Q: What chemical problem does this site on YddM, a putative HTH-type transcriptional regulator, pose for a nanobody?

A: Its helices and connecting loop mix charged side chains, hydrophobic ones and exposed backbone. A binder must cover the greasy parts while replacing the water around any polar group it buries.

Q: The target sequence is: MNMYNPAHPGEVLREWLPEGMRIEQAAKELHISRTTLSKVLNAKSGLTATMALRLSAWLGTSPDLWLGMQLQWELRQAKKKRLPTIKPLKRQAASIA

The starting nanobody is: QVKLEESGGGLVQAGGSLRLSCAASGSIFNLFSIGWFRQAPGKEREFVADIRTFNGRTYYADSVKGRFTIYRDNYKNTVYLQMNSLKPEDTAVYYCNAESLRSDSDYWGQGTQVTVSS

Here is the predicted structure of the unmutated complex.
């Protein structure tokens, strides 16, 4: 995965599901509905923090792995949109410090 | 909706070969896997093999590893099960199955009979 074209965490999860594991069994082991899992696998739903915790416990990863992929993917999608030019705040450091 | 049509079953002598076909039509881009189950008389339906649609990876039941090969035709939306070194224990009705990312249940074909004689 790279910063320019990051994969959706659901695409990564599809690769990480054990060989032969059926969707319904994975959902049962994660304590979620088949529909919830299918939406993530189909790249239709982002990961929540709760889902990242479930996945990290299940797959032996850090939750930061899943949430980091989600963040990079979301930034890439937002960059595809036309945005107005936004100028930096000139007084931000003085206001916050 | 997805429709699965099986073909290729029949009678074959032990040690012989047979190829099953499963043609998928409809909303096939929402499928996670396509594969095969079988059910012998008096037994529960059991998994045989599948292929995951998004990366082409395959998985086999231990009882068929090394004898059966599942593969996909790039042009026809068809999944094949090549069955070599057939044994009488392989006698069953073979069902095509597909897992969907858009449905709460799987899709199933009607089944095709495979009979392996001694």
């Amino acid at each position: 995965m790279n910063m320019y074209n990051p994969a959706h965490p659901g695409e990564v999860l599809r690769e990480w599901l054990p060989e032969g594991m059926r969707i319904e069994q994975a959902a049962k082991e994660l304590h979620i509905s088949r529909t919830t899992l299918s939406k993530v696998l189909n790249a239709k739903s982002g990961l929540t923090a709760t889902m990242a915790l479930r996945l990290s416990a299940w797959l032996g990863t850090s939750p930061d792995l899943w949430l980091g992929m989600q963040l990079q993917w979301e930034l890439r999608q937002a960059k595809k949109k036309r945005l107005p030019t936004i100028k930096p705040l000139k007084r931000q450091a003085a206001s916050i410090a | 909706q997805v429709k699965l049509e099986e073909s290729g079953g029949g009678l074959v002598q032990a040690g012989g070969s047979l190829r099953l076909s499963c043609a998928a039509s409809g909303s096939i881009f929402n499928l996670f896997s396509i594969g095969w189950f079988r059910q012998a008389p008096g037994k529960e339906r059991e998994f045989v093999a599948d292929i995951r649609t998004f990366n082409g990876r395959t998985y086999y039941a231990d009882s068929v590893k090394g004898r059966f090969t599942i593969y996909r035709d790039n042009y026809k939306n068809t999944v094949y099960l090549q069955m070599n070194s057939l044994k009488p224990e392989d006698t069953a009705v073979y069902y095509c199955n597909a897992e969907s990312l858009r449905s709460d249940s799987d899709y199933w074909g009607q089944g095709t009979q495979v009979t392996v004689s001694s």

How are mutations judged?

A: All structures and outcomes are computed from models of the complex, not measured. Each step is compared with the baseline, the best design so far. Numbering is sequential along each chain and follows no antibody scheme.

Q: Is the variant with N to H at position 55 predicted to bind more strongly than the baseline?

A: No, about equally, so N55 stays. This CDR2 asparagine hydrogen-bonds to target E15 and rests against it, while histidine only grazes target R14 and E15. That bond appears dispensable.

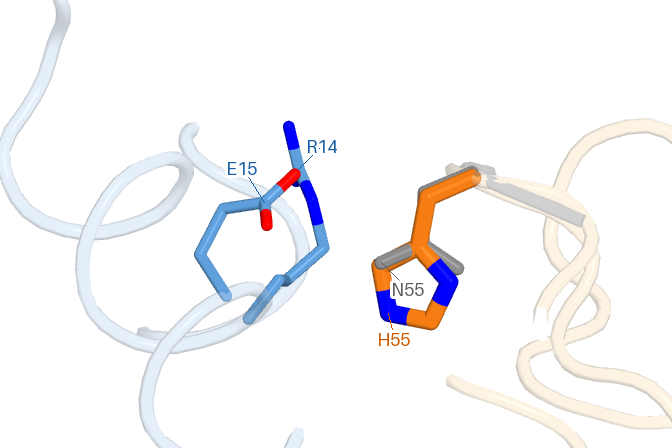
N to H at position 55 beside target R14 and E15, with the old side chain gray, the new one orange and target residues blue. These views use one predicted model apiece and draw its polar contacts as dashes; some don't hold up in repeat predictions, and the text doesn't count them.

Q: Evaluate L to S at position 101: better binder, worse or equivalent?

A: A far worse predicted binder, so L101 stays. This CDR3 leucine lies against target L41 and N42, whereas the serine variant cannot be placed reliably. A small polar group probably cannot replace that hydrophobic cover.

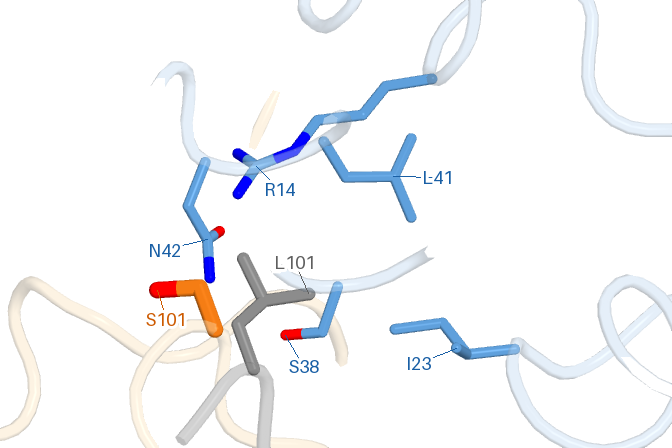
L to S at position 101, with target R14, I23, S38, L41 and N42.

Q: How does predicted affinity change with N to F at position 55 plus R to T at position 102?

A: It falls, and both are dropped. The pair removes the hydrogen bond to target E15 and a CDR3 positive charge near target K44. No dependable binding arrangement emerges, and neither mutation can be blamed alone.

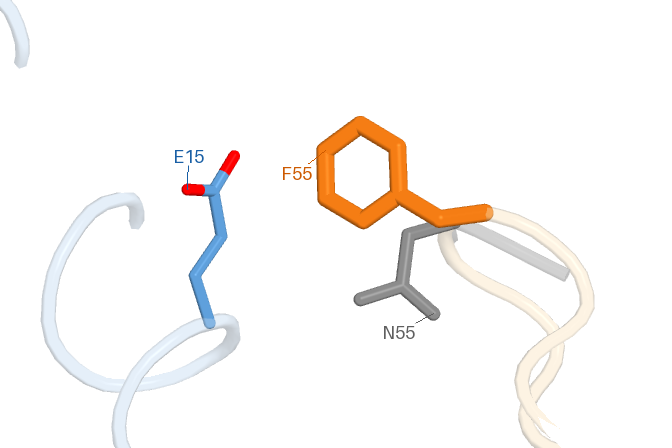
N to F at position 55, with target E15.

Q: Does N to D at position 30 make a stronger predicted binder?

A: Yes, stronger, and D30 joins the baseline. The CDR1 asparagine only brushes target N42, and aspartate makes no lasting contact, so contacts do not explain the gain. Attraction to the site's arginines is one possibility.

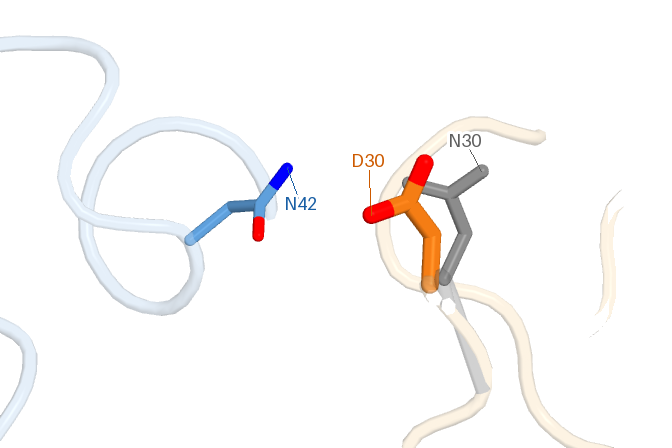
N to D at position 30, with target N42.

Q: Is S to T at position 100 better, worse or equivalent?

A: Worse in the prediction, so S100 stays. Both residues hydrogen-bond to target R34 through the CDR3 backbone, leaving the cost of the extra methyl group unexplained.

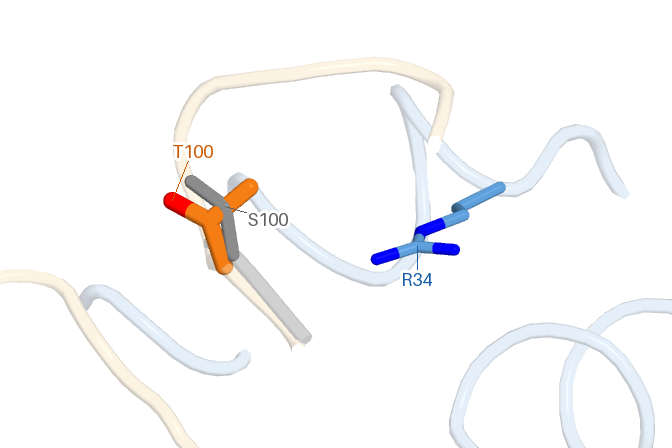
S to T at position 100, with target R34.

Q: What happens to predicted affinity with R to Q at position 52?

A: It falls sharply, and R52 stays. This CDR2 arginine hydrogen-bonds to the backbone of target L17, P18 and M21. The glutamine variant finds no convincing fit, perhaps because its shorter, neutral side chain cannot span those carbonyls.

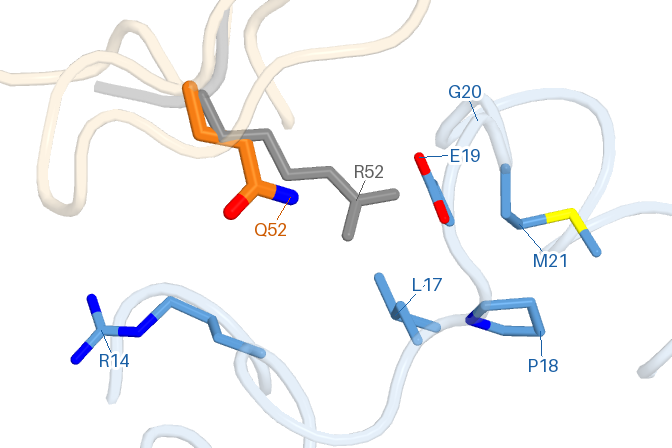
R to Q at position 52, overlaid on the baseline pose, with target R14 and L17 through M21.

Q: Is the variant with R to I at position 52 predicted to bind more strongly?

A: No, far more weakly, and it is discarded. Isoleucine's side chain offers no hydrogen bonds to the target loop that arginine holds, and the nanobody's placement becomes uncertain.

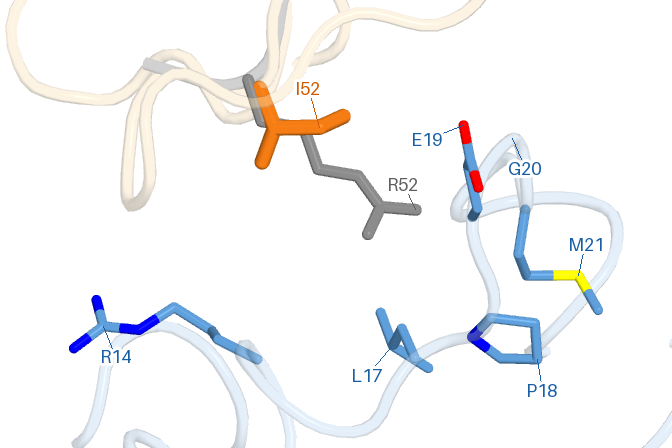
R to I at position 52, overlaid on the baseline pose, with target R14 and L17 through M21.

Q: Evaluate R to D at position 52: better, worse or equivalent?

A: A far worse predicted binder, also discarded. No reliable complex emerges. Aspartate would present negative charge to the target's carbonyl oxygens, where arginine supplies hydrogen-bond donors.

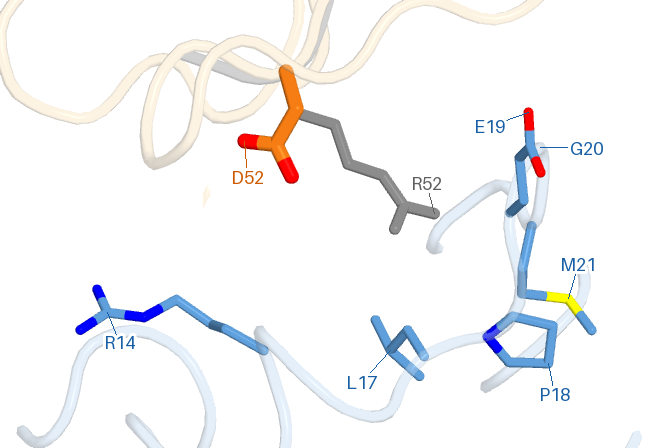
R to D at position 52, overlaid on the baseline pose, with target R14 and L17 through M21.

Q: Describe the change in predicted affinity from F to N at position 54 plus S to D at position 103.

A: It rises, and both enter the baseline. In CDR2, F54 leans on target R14 and E15; asparagine keeps the R14 contact and hydrogen-bonds to E15, plausibly suiting this charged patch better. CDR3 position 103 only skims target R34 either way.

Elsewhere, binder D30 gains a hydrogen bond to target N42, and binder T53 and the L31 backbone gain bonds to target R14. Binder D50 loses a salt bridge to target R22. The credit cannot be divided between the mutations.

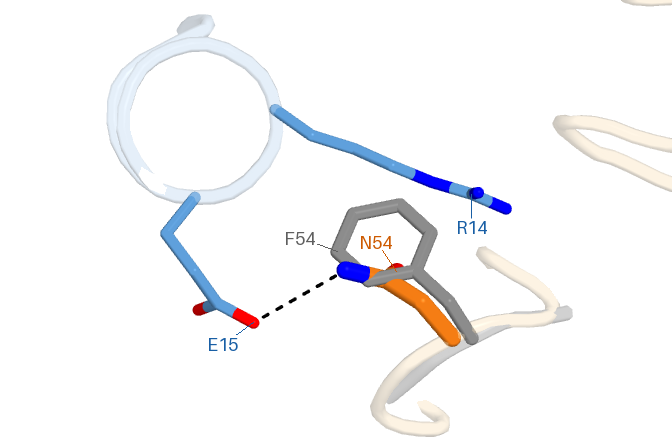
F to N at position 54, with target R14 and E15.

Q: Does D to E at position 104 strengthen predicted binding?

A: No, it is equivalent, so D104 stays. Either acid in this CDR3 position hydrogen-bonds to target T35, suggesting some tolerance for length.

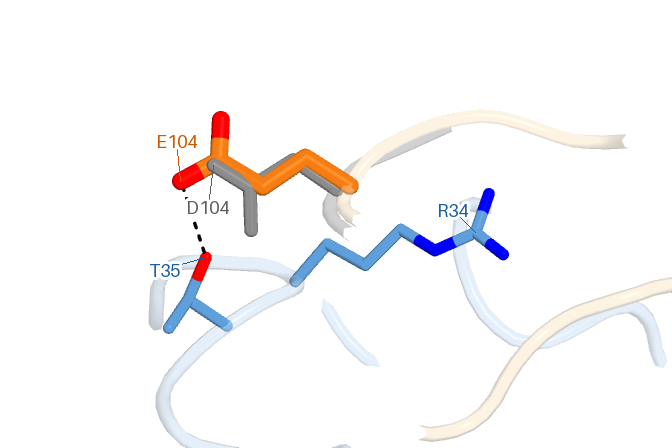
D to E at position 104, with target R34 and T35.

Q: Is F to S at position 29 better, worse or equivalent?

A: A better predicted binder, and S29 is carried forward. Neither residue at this CDR1 position touches the target consistently, so the contacts offer no explanation. An effect on loop shape is possible.

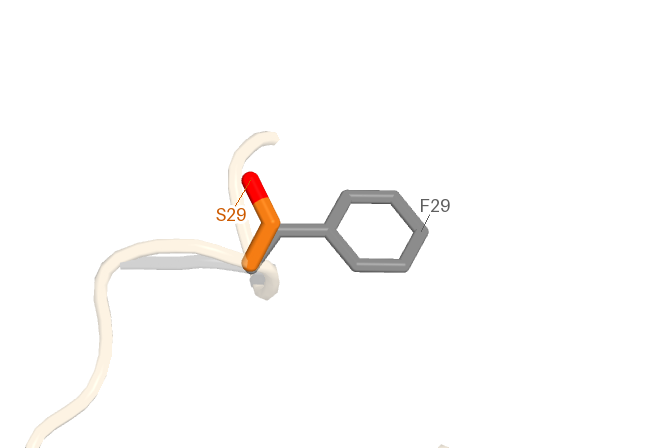
F to S at position 29, with no target residue near enough to draw.

Q: How does predicted affinity respond to E to D at position 99?

A: It falls, so E99 stays. Both CDR3 acids sit against target R22 and I23 and hydrogen-bond to the I23 backbone, but aspartate's salt bridge goes to target R34 instead of R22. Other contacts shift too: binder F47 meets target E19 and G20, binder R52 trades the backbone of target M21 for that of R14, and binder D30 loses target N42. Glutamate's reach may preserve the better alignment.

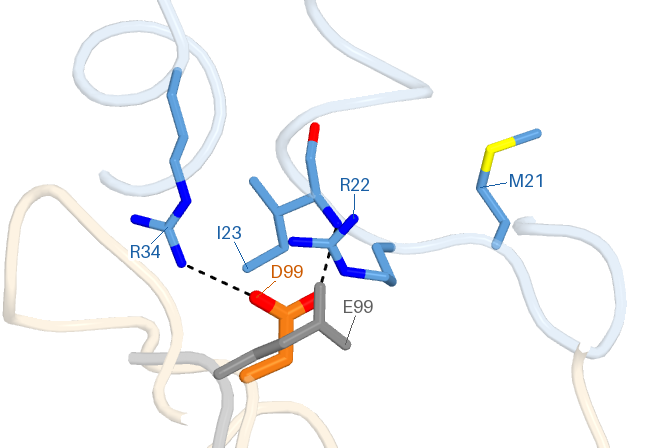
E to D at position 99, with target M21, R22, I23 and R34.

Q: Is the variant with N to V at position 55 a stronger predicted binder?

A: No, far weaker, so N55 stays. Valine still touches target E15 but loses the hydrogen bond, and binder R57 comes away from target E19. Since histidine loses that bond harmlessly, valine's branched, nonpolar shape is the likelier problem.

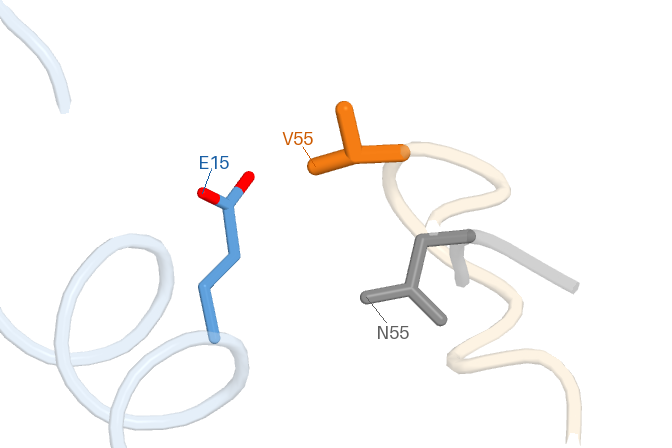
N to V at position 55, with target E15.

Q: Evaluate S to W at position 105: better, worse or equivalent?

A: Equivalent in the prediction, and S105 stays. Both residues at this CDR3 position make only glancing contact with target R34, so the large ring apparently finds little to cover.

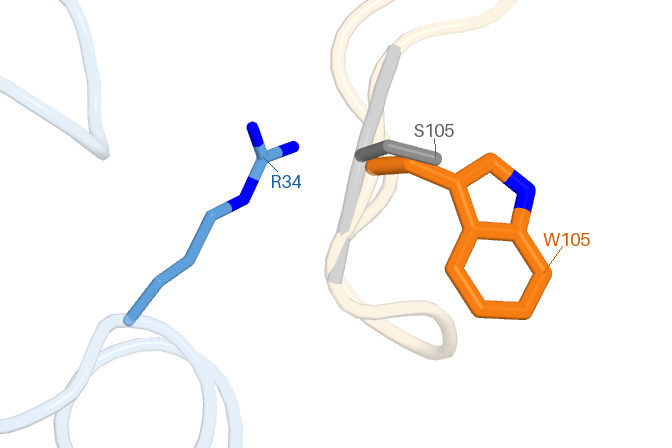
S to W at position 105, with target R34.

Q: What does S to D at position 33 do to predicted affinity?

A: It falls steeply, so S33 stays. This CDR1 serine lightly touches target R22, yet the aspartate variant has no trustworthy placement. There may be too little room for a carboxylate, even near an arginine.

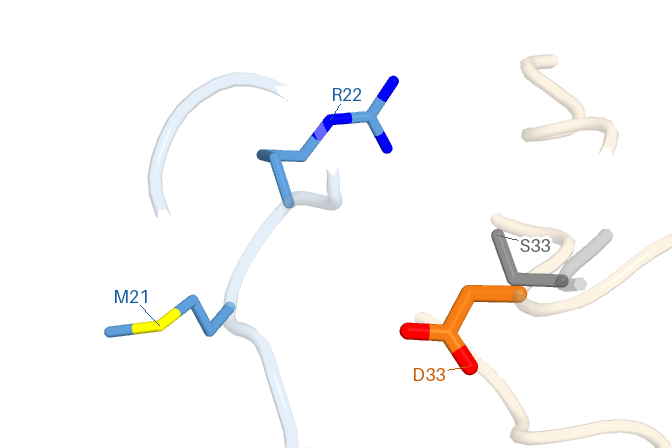
S to D at position 33, with target M21 and R22.

Q: Does R to E at position 52 plus S to E at position 105 strengthen predicted binding?

A: No, it is far weaker, and neither is kept. The variant gives up the arginine that holds the target loop, adds an acid near target R34, and cannot be positioned with confidence. Earlier steps point to losing R52, though this one does not isolate it.

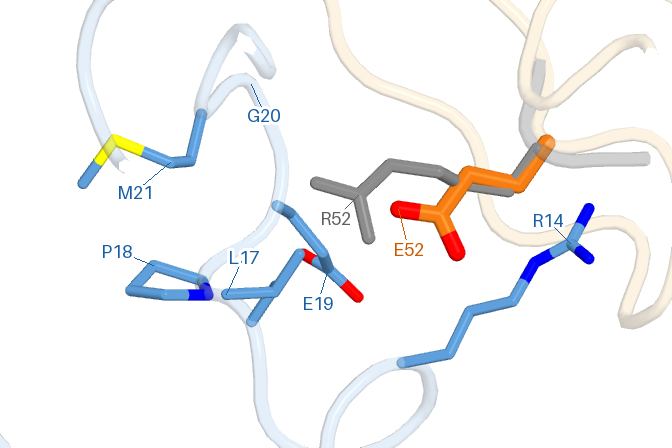
R to E at position 52, overlaid on the baseline pose, with target R14 and L17 through M21.

Q: Is N to W at position 97 better, worse or equivalent?

A: A worse predicted binder, so N97 stays. This CDR3 asparagine hydrogen-bonds to target R22, while tryptophan merely presses against it. Target R22 also loses its contact with binder framework residue F37 and its salt bridge with binder E99, suggesting that the bulk disrupts its surroundings.

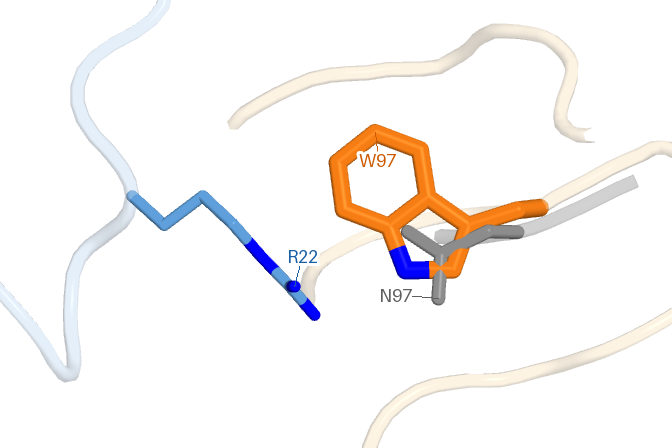
N to W at position 97, with target R22.

Q: Describe the change in predicted affinity from F to L at position 32.

A: It falls, and F32 stays. The CDR1 ring covers target R14, L17 and I23, while leucine misses R14. Binder R52 also loses its bond to target L17, and binder L101 its contact with target S38. The broader ring probably fills this space better.

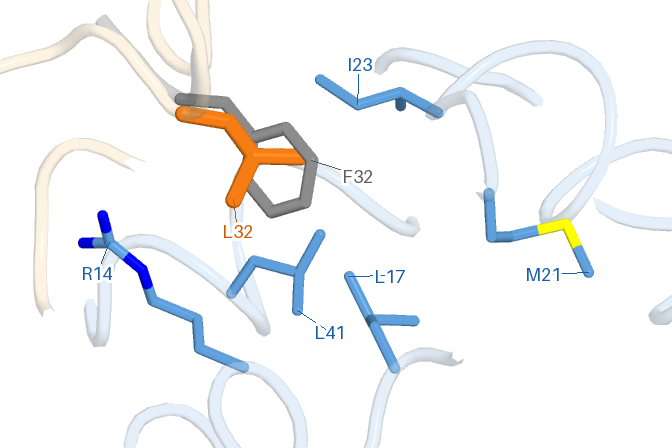
F to L at position 32, with target R14, L17, M21, I23 and L41.

Q: Which design comes out best overall?

A: The best predicted design is: QVKLEESGGGLVQAGGSLRLSCAASGSISDLFSIGWFRQAPGKEREFVADIRTNNGRTYYADSVKGRFTIYRDNYKNTVYLQMNSLKPEDTAVYYCNAESLRDDSDYWGQGTQVTVSS

It carries F to S at position 29, N to D at position 30, F to N at position 54 and S to D at position 103. Its predicted binding is far better than the starting design's, with moderate confidence in the modelled interface.

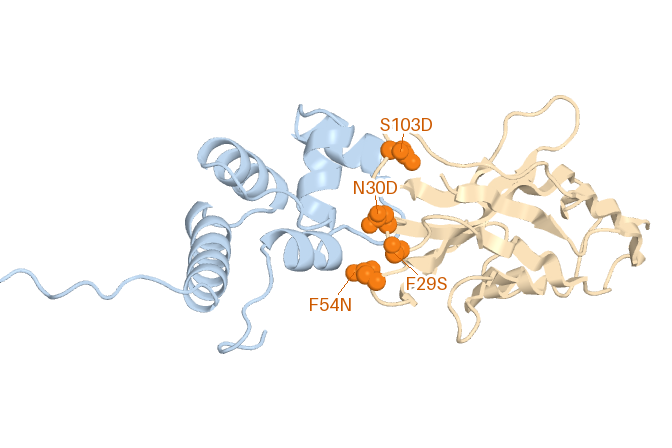
The final complex, with the target pale blue, the binder pale orange and side chains that differ from the start as orange spheres.

Q: What does this target want from a binder?

A: The predictions favor arginine at binder position 52, donating hydrogen bonds to the backbone of target L17, P18 and M21. They favor hydrophobic cover from binder F32 over target R14, L17 and I23, and from binder L101 over target S38, L41 and N42.

Target R22 appears best served by a compact amide at binder position 97 and a long acid at 99, alongside binder F37 and D106, which are untested. Near target R14 and E15, the favored design has polar residues at binder positions 54 and 55, though the gain at 54 is inseparable from the mutation at 103. Either acid at binder position 104 suits target T35.

In the binder, the predictions argue against replacing R52, shrinking F32, E99 or L101, or introducing D33, V55, W97 or T100. Positions with little direct contact still deserve attention, since S29 and D30 each improve predicted binding.